The target is a DUF4176 domain-containing protein from Collinsella.

Target sequence: MIAKEDWLPVGSVVMVEGALRPLMVAGVMALDGKTNRYWDYVGVPYPEGRAGSDEGYFFDKGMVERLCQLGYLDDRGYAFQVFLEANTPAFERMRGEGRDADEGE

Starting nanobody, numbered sequentially along the chain: EVQLQESGGGLVQAGGSLRLSCAASGSLSASDLVGWYRQAPGKQREVVAVIAEFFPPGYVDSVKGRFTISRDNAKNTVYLQMNSLKPEDTAVYYCNVYNLVRAGDDEWGKGTLVTVSS

Computed backbone of the complex, before any changes:
């Protein structure tokens, strides 16, 4: 079972705080271009997926209320999970520095 | 497509060290994620360590602090330095590559056998 702090694989279906429908994880370490903010995940509505030109729904690990389905993991998926774990400190720095640096300059 | 050849396996006593090599037939790109994997008899293959150019290497918990993955671009070779070996590290070790931005075929070599005696 993947712990709450672990990265969910793409294809996982979750219930997220405030959402009216489940979201399927479509990306990780995602940048929202509108706010220039990094999020843990970007998702699309389940079951219709990406239905138009709209941007996805961004959320963090702490906002996940329930795991409905764990995404598919094979050798490549597990290798990517190890890569993500190694890069989490850099991602957290980028998330903080990008926001604080803009305000502090 | 890049083909990979594993070497460096052997028999070693617990507490010993080995260095595995993964020689690539062509240039590895910056978006290639090279991994070392292992498969013990009767078990599923599992990832051990991963490396991509310009990114920190990653390791599974069972080998952190004991194994080091590194890349030598001049030799088109990725290494796995295995220290403080334990009997549970006994497995056939494979290397494989996938490109982080392009889909590729999943081709596995024969691997290199590591046997750690107690």
């Amino acid at each position: 079972m993947i712990a709450k702090e672990d990265w969910l694989p793409v294809g996982s279906v979750v219930m997220v705080e405030g959402a009216l429908r489940p979201l399927m994880v479509a990306g990780v370490m995602a940048l929202d271009g509108k706010t220039n903010r990094y999020w843990d995940y970007v998702g699309v509505p389940y079951p219709e997926g990406r239905a138009g030109s709209d941007e996805g729904y961004f959320f963090d690990k702490g906002m996940v209320e329930r795991l409905c389905q764990l995404g598919y993991l094979d050798d490549r998926g597990y290798a990517f999970q190890v890569f993500l774990e190694a890069n989490t400190p850099a991602f957290e720095r980028m998330r903080g520095e990008g926001r604080d640096a803009d305000e502090g300059e | 497509e890049v083909q990979l050849q594993e070497s460096g396996g052997g028999l070693v006593q617990a507490g010993g060290s080995l260095r595995l090599s993964c020689a690539a037939s062509g240039s590895l790109s910056a978006s290639d994620l090279v991994g070392w994997y292992r498969q013990a008899p009767g078990k599923q293959r599992e990832v051990v360590a991963v490396i991509a150019e310009f990114f920190p290497p990653g390791y599974v918990d069972s080998v952190k602090g004991r194994f080091t993955i590194s890349r030598d671009n001049a030799k088109n070779t990725v290494y796995l330095q295995m220290n403080s070996l334990k009997p549970e590290d006994t497995a056939v070790y494979y290397c494989n590559v996938y490109n982080l931005v392009r889909a590729g075929d999943d081709e596995w070599g024969k691997g290199t056998l590591v046997t750690v005696s107690s």

All structures here are models, and every effect on binding comes from a computed assessment of the interface rather than from an experiment.

The first variant combined V50->F and P56->N in the binder's CDR2. V50 had rested against A79, V82 and F83 in a helical stretch of the target, and P56 against the target's N87. The variant was a far poorer predicted binder than the starting design. It could not be placed on the target with confidence, so its contacts were unknown. A phenyl ring may have been too large for the space valine filled, although the asparagine could also have been responsible.

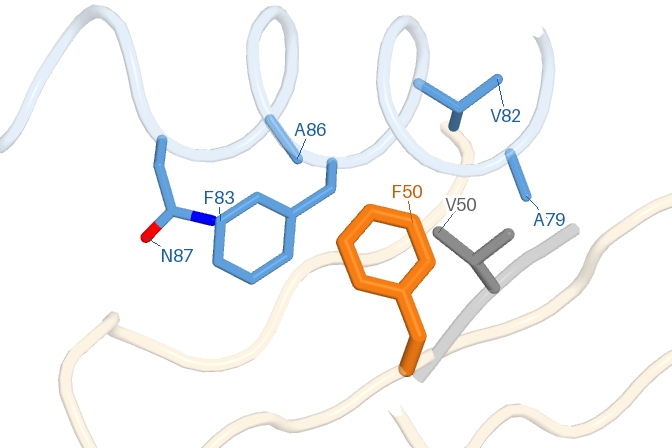
V50->F beside target A79, V82, F83, A86 and N87, with the old side chain in gray, the new one in orange and the target's residues in blue. Dashes in these pictures mark polar contacts in a single prediction; the description keeps to bonds found in a majority of the models.

The starting design was next given L33->V in CDR1 and G104->R in CDR3. L33 had touched the target's A79 and F83, while the backbone of G104 had hydrogen-bonded to its R76. In silico, this pair underperformed badly, and again no reliable binding arrangement emerged. Valine may have been too short to reach the hydrophobic surface, or arginine may have restricted the loop and brought a positive charge too near R76.

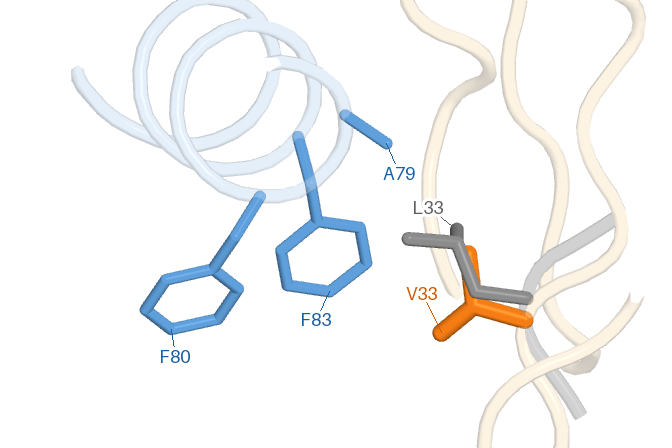
L33->V with target A79, F80 and F83.

L33->F and P56->I placed larger hydrophobic groups where leucine had met the target's A79 and F83 and proline had met N87. These changes were expected to hurt binding. F33 reached F80 as well as A79 and F83, and the backbone of I56 formed a hydrogen bond to N87. Elsewhere in the binder, however, Y98 lost its hydrogen bond to the R76 backbone and L100 lost contact with F80. The new ring may have gained its place at the expense of CDR3.

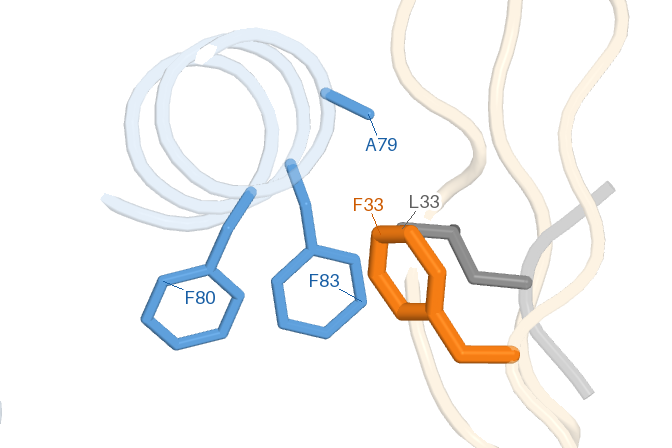
L33->F with target A79, F80 and F83.

Another variant paired P56->A with Y98->F. The proline had lain against the target's N87, and the CDR3 tyrosine had both leaned on R76 and hydrogen-bonded to its backbone. This variant outperformed the starting design in silico and became the working design. F98 still leaned on R76, without the hydrogen bond, and A56 made a backbone hydrogen bond to N87. Replacing proline frees a backbone NH, and removing a hydroxyl can make a ring cheaper to bury. Either effect might have contributed.

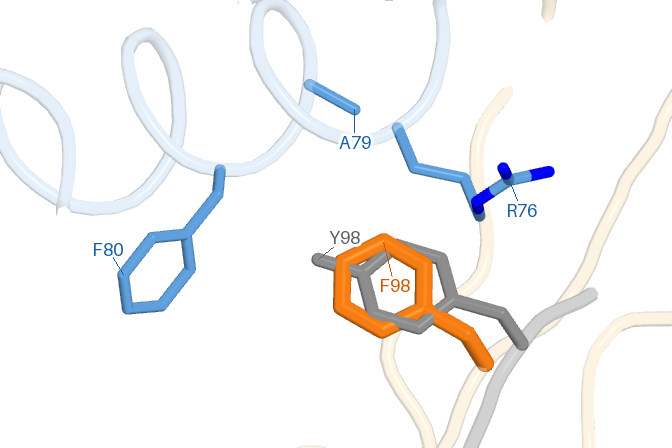
Y98->F with target R76, A79 and F80.

F98->Y then restored the hydroxyl, together with D106->E. Both old residues had been in contact with the target's R76, with D106 also forming a salt bridge to it. The result was inferior to the working design by the score. Y98 touched R76 but did not recover its hydrogen bond, and E106 kept the salt bridge without the close packing. An unpartnered hydroxyl or an overlong acid could have loosened the fit around the arginine.

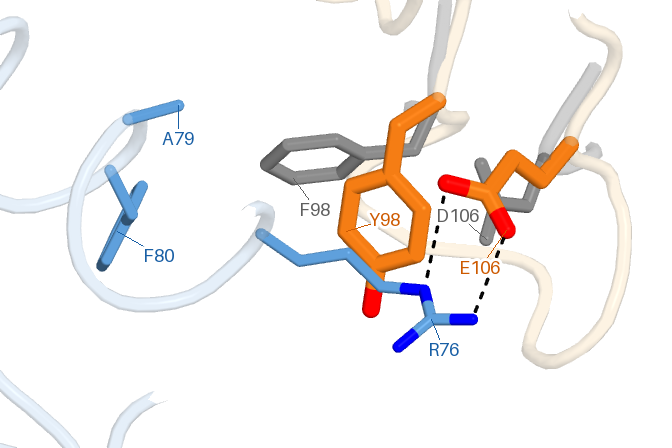
F98->Y and D106->E with target R76, A79 and F80.

V34->I, A56->I and P57->S were tested together. V34 had no consistent contact with the target, A56 held the backbone hydrogen bond to N87, and P57 only grazed A86. Predicted binding fell sharply. I56 lay against A86 and N87 without the hydrogen bond, while I34 and S57 engaged the target no more than their predecessors had. Both variants with isoleucine at 56 had now lost ground, suggesting a preference for a small residue, though the loss of proline's rigidity at 57 may also have mattered.

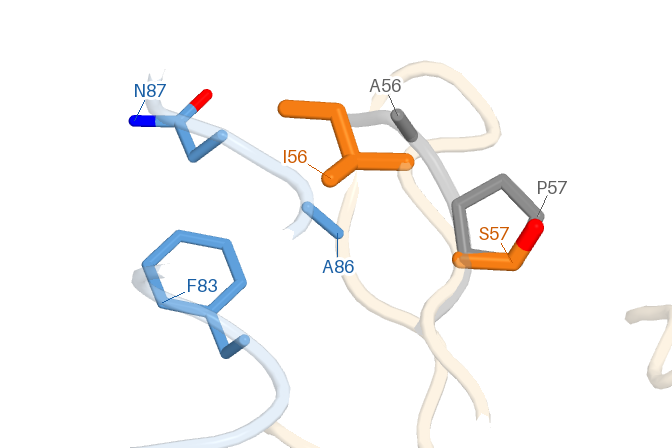
A56->I and P57->S with target F83, A86 and N87.

The next variant carried A52->V in CDR2, with V101->R and D105->R in CDR3. A52 had only brushed the target's F83, and neither CDR3 residue made a lasting contact in the working design. It proved a better predicted binder, and all three changes were carried forward. V52 now packed against F83, and the binder's L33 picked up contacts with A79 and F80. Valine plausibly filled a small gap beside the aromatic ring. The arginines made no steady contact, but an effect through charge or loop shape could not be excluded.

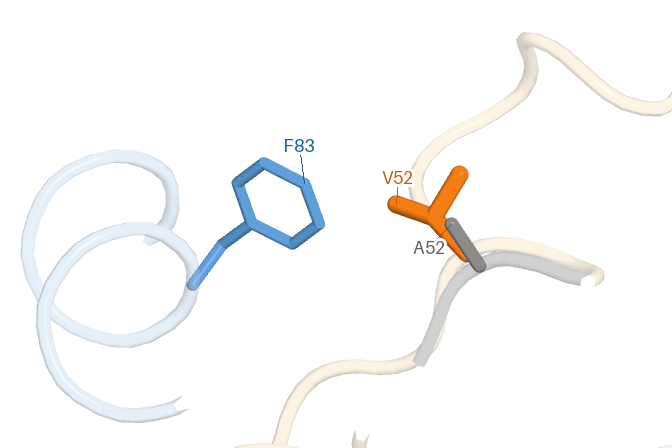
A52->V with target F83.

F55->T and P57->L altered CDR2, where F55 had covered the target's F83 and N87 and P57 had skimmed A86. The variant underperformed the working design by a wide margin in silico. Its position on the target was too uncertain for contacts to be read. Losing a broad side chain and a backbone restraint together may have unsettled the loop.

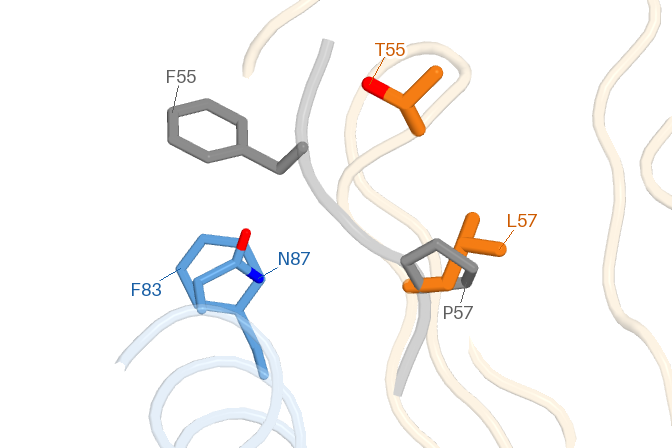
F55->T and P57->L, laid onto the earlier design's pose, with target F83 and N87.

F55->D replaced the same ring over the target's F83 and N87, this time alongside Y59->H, at a residue that had only just reached V82. The variant was about level by the score, and the working design was retained. D55 still touched F83 but not N87, H59 remained marginal, and the binder's L33 lost contact with F80. The contacts did not explain this tolerance, but it suggested that an aromatic ring at 55 was not indispensable.

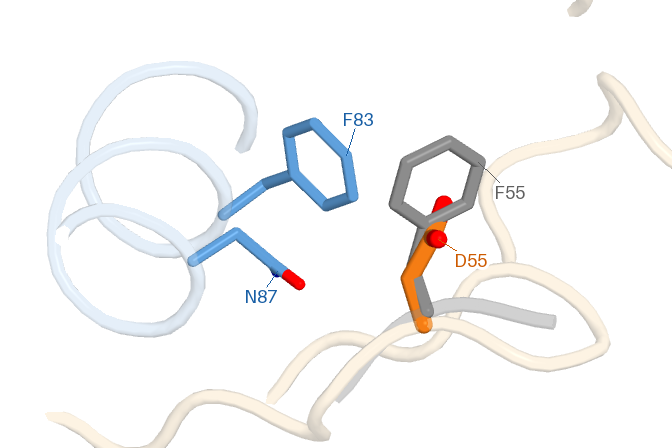
F55->D with target F83 and N87.

V52->Y and F55->M changed two binder residues that had shared the target's F83, with F55 also extending to N87. The combination was expected to hurt binding considerably. Y52 and M55 nevertheless touched the same target residues as before, so the pattern of contacts offered no explanation. One possibility was that tyrosine crowded a space suited to valine.

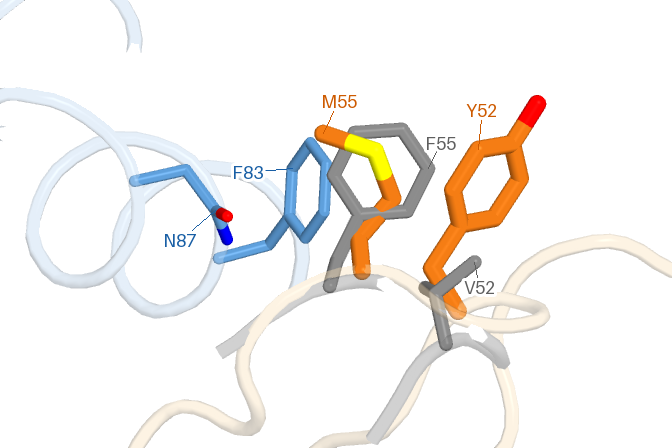
F55->M and V52->Y with target F83 and N87.

In the following variant, G58->S accompanied D106->N. G58 had sat at the edge of the target's V82 and A86, and D106 had packed against R76 and paired with its charge. This was a much poorer predicted binder, with no dependable placement on the target. Asparagine resembles aspartate in shape but cannot form a salt bridge, and serine disfavors some backbone angles open to glycine. Either difference might have been costly.

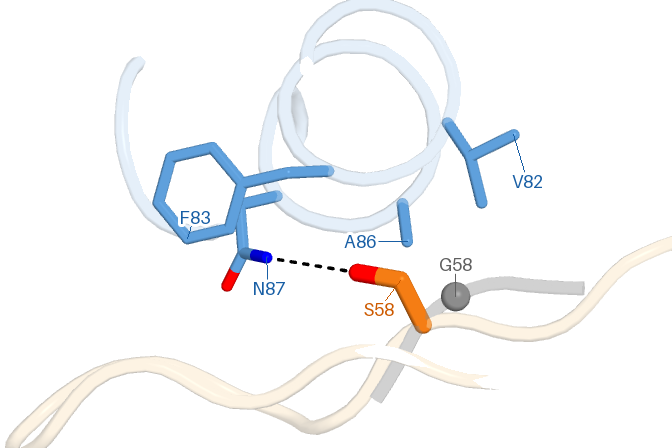
G58->S with target V82, F83, A86 and N87.

L33->K and F55->Y added polar groups where leucine had contacted the target's A79, F80 and F83 and phenylalanine had contacted F83 and N87. The variant was far inferior by the score. Y55 preserved the old contacts, but K33 had no stable partner. Although A56 gained a contact with A86, V50 lost V82, L100 lost F80 and D106 no longer packed against R76. Lysine seemed the likelier cause, since this hydrophobic patch offered nothing to compensate for burying a charge.

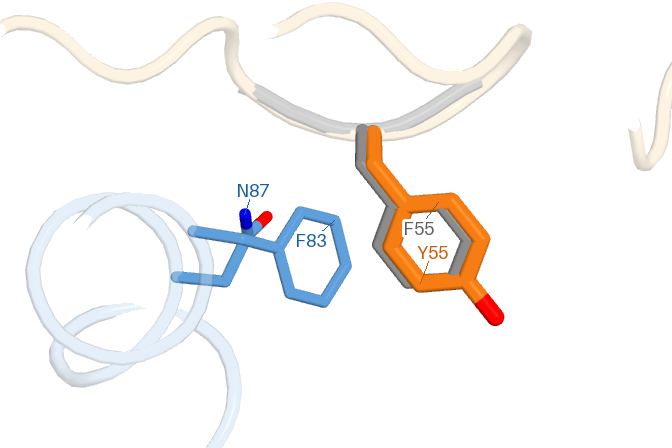
F55->Y with target F83 and N87.

F98->Y and L100->Y put tyrosines in CDR3, in place of residues that had rested on the target's R76 and F80, respectively. The pair underperformed heavily in silico. Y98 stayed on R76, but Y100 made no persistent contact. The binder's L33 also lost F80 and F83, and D106 lost its packing against R76. The larger, more polar residue at 100 may have fitted poorly and disturbed its neighbors, though the hydroxyl at 98 could have shared the blame.

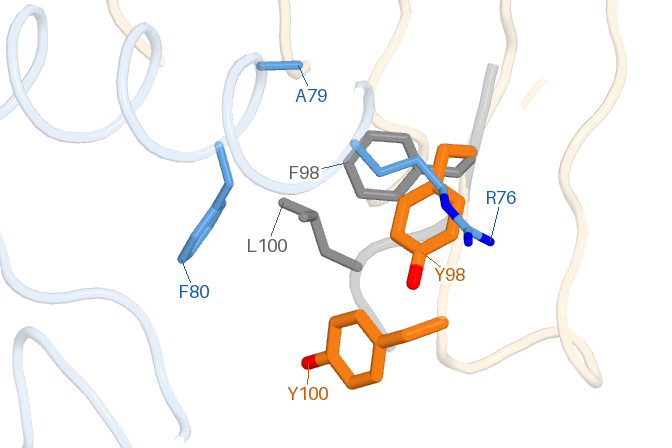
F98->Y and L100->Y with target R76, A79 and F80.

The same binder positions, facing the target's R76 and F80, then received F98->I and L100->K. These changes were expected to hurt. I98 touched both R76 and A79, whereas K100 found no steady partner. Packing was also lost between L33 and A79, between framework V47 and Y78, and between D106 and R76. A charged side chain was probably a poor match for F80, and isoleucine may not have replaced the flat face of the ring at 98.

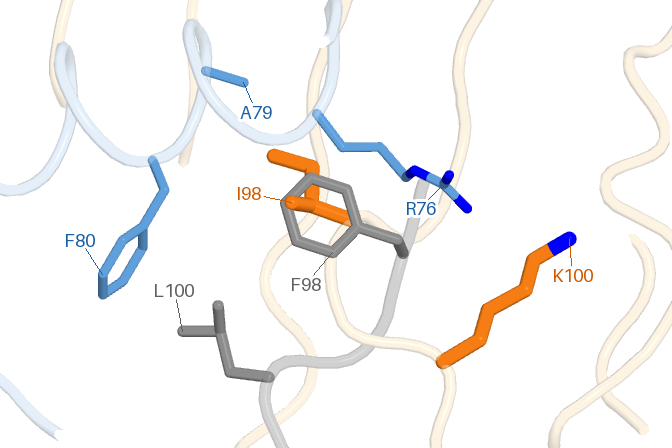
F98->I and L100->K with target R76, A79 and F80.

F55->L and D106->G removed the ring that had spanned the target's F83 and N87 and the acid that had paired with R76. The variant was a poorer predicted binder than the working design. L55 retained only F83, and G106 made a backbone hydrogen bond to R76 in place of the salt bridge. The binder's L100 gained contact with F83 while L33 lost A79. Since the variant with aspartate at 55 had held level, the missing acid at 106 was the more likely explanation.

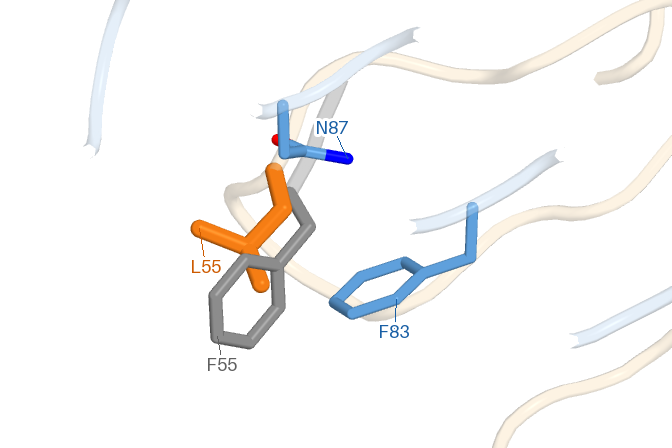
F55->L with target F83 and N87.

V50->N, P57->F and F98->R came next. V50 had been seated among the target's A79, V82 and F83, P57 had lightly touched A86, and F98 had lain against R76. By the score, the variant was markedly inferior. No trustworthy model of the complex resulted. A polar amide on a hydrophobic patch, a bulky ring replacing proline and an arginine facing another arginine were all plausible liabilities.

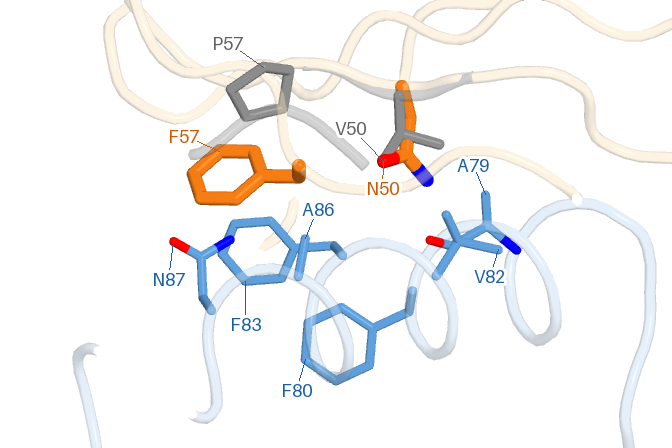
V50->N and P57->F, laid onto the earlier design's pose, with target A79, F80, V82, F83, A86 and N87.

F54->G in CDR2 and R102->S in CDR3 shrank two residues that had made no sustained contact with the target. This variant outperformed the working design in silico and replaced it. Neither new residue engaged the target steadily, and the binder's L33 lost its contact with A79, so the contacts did not account for the gain. The loops may have settled more easily with smaller side chains.

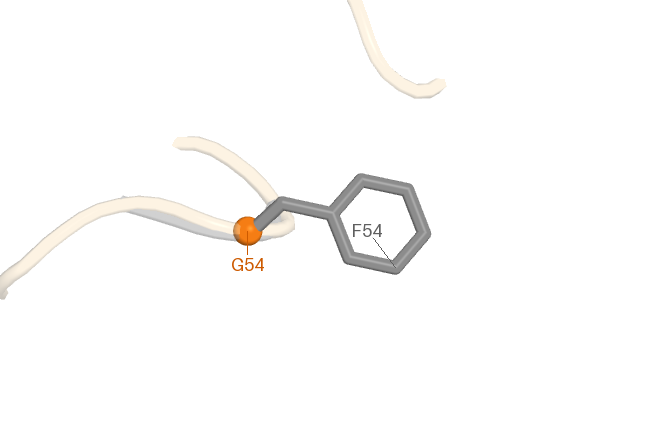
F54->G, with no target residue close enough to be drawn.

F55->R and L100->F were made on this new working design, in which F55 touched the target's F83 and N87 and L100 touched F80. The changes were expected to hurt binding. R55 kept F83 but lost N87, and F100 remained against F80. The lost contact alone was an unlikely cause, because D55 had also lacked it. The positive charge at 55 or the added bulk at 100 may have been less well accommodated.

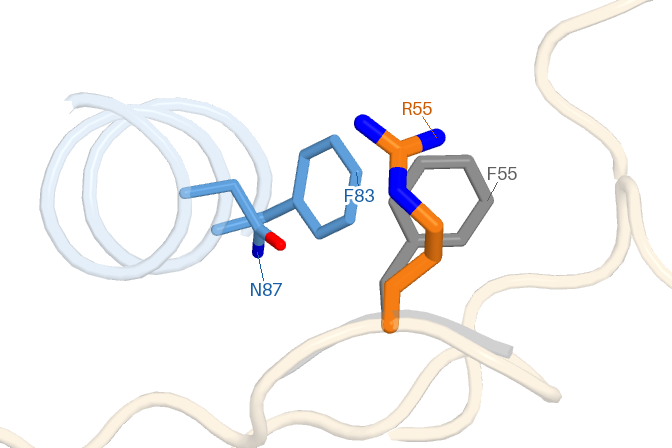
F55->R with target F83 and N87.

The best design overall carried A52->V, F54->G, P56->A, Y98->F, V101->R, R102->S and D105->R. It was a far better predicted binder than the starting nanobody, and its interface was modelled with confidence.

Final sequence: EVQLQESGGGLVQAGGSLRLSCAASGSLSASDLVGWYRQAPGKQREVVAVIVEGFAPGYVDSVKGRFTISRDNAKNTVYLQMNSLKPEDTAVYYCNVFNLRSAGRDEWGKGTLVTVSS

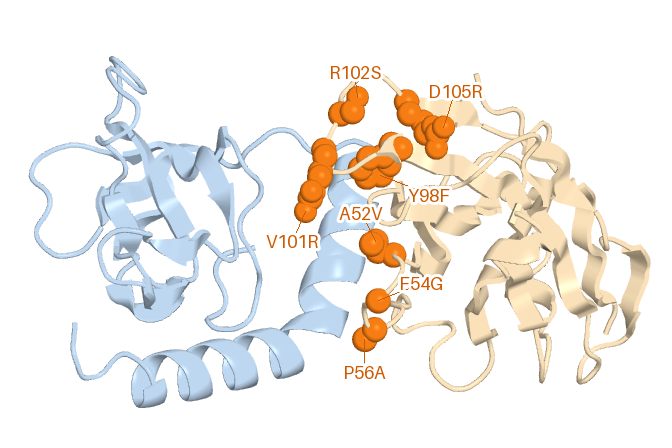
The whole final complex, with the target in pale blue, the binder in pale orange and the side chains that differ from the start as orange spheres.

The predictions favored a binder that covered the target's helical surface from D75 to N87, with moderately sized hydrophobic residues over A79, F80, V82 and F83. L33, V50, V52 and L100 filled that role, supported by framework Y37 on D75 and A79 and V47 on Y78 and A79. At the target's R76, the preferred combination was phenylalanine at 98 and aspartate at 106. Nearby, the binder's W108 rested on D75 and R45 formed a salt bridge with it. Toward the other end, F55 covered F83 and N87, though its ring appeared replaceable, and a small residue at 56 hydrogen-bonded to N87 through its backbone. The binder's K64 paired with E85, which also lay near the like charge of D61.

The predictions argued against aromatic bulk at binder positions 33, 50, 52 and 100, polar or charged side chains at 33, 50 and 100, and replacing P57, F98 or D106. Because changes always came in groups, these were tendencies rather than isolated effects. Taken together, they favored a snug hydrophobic center with complementary charges at its edges.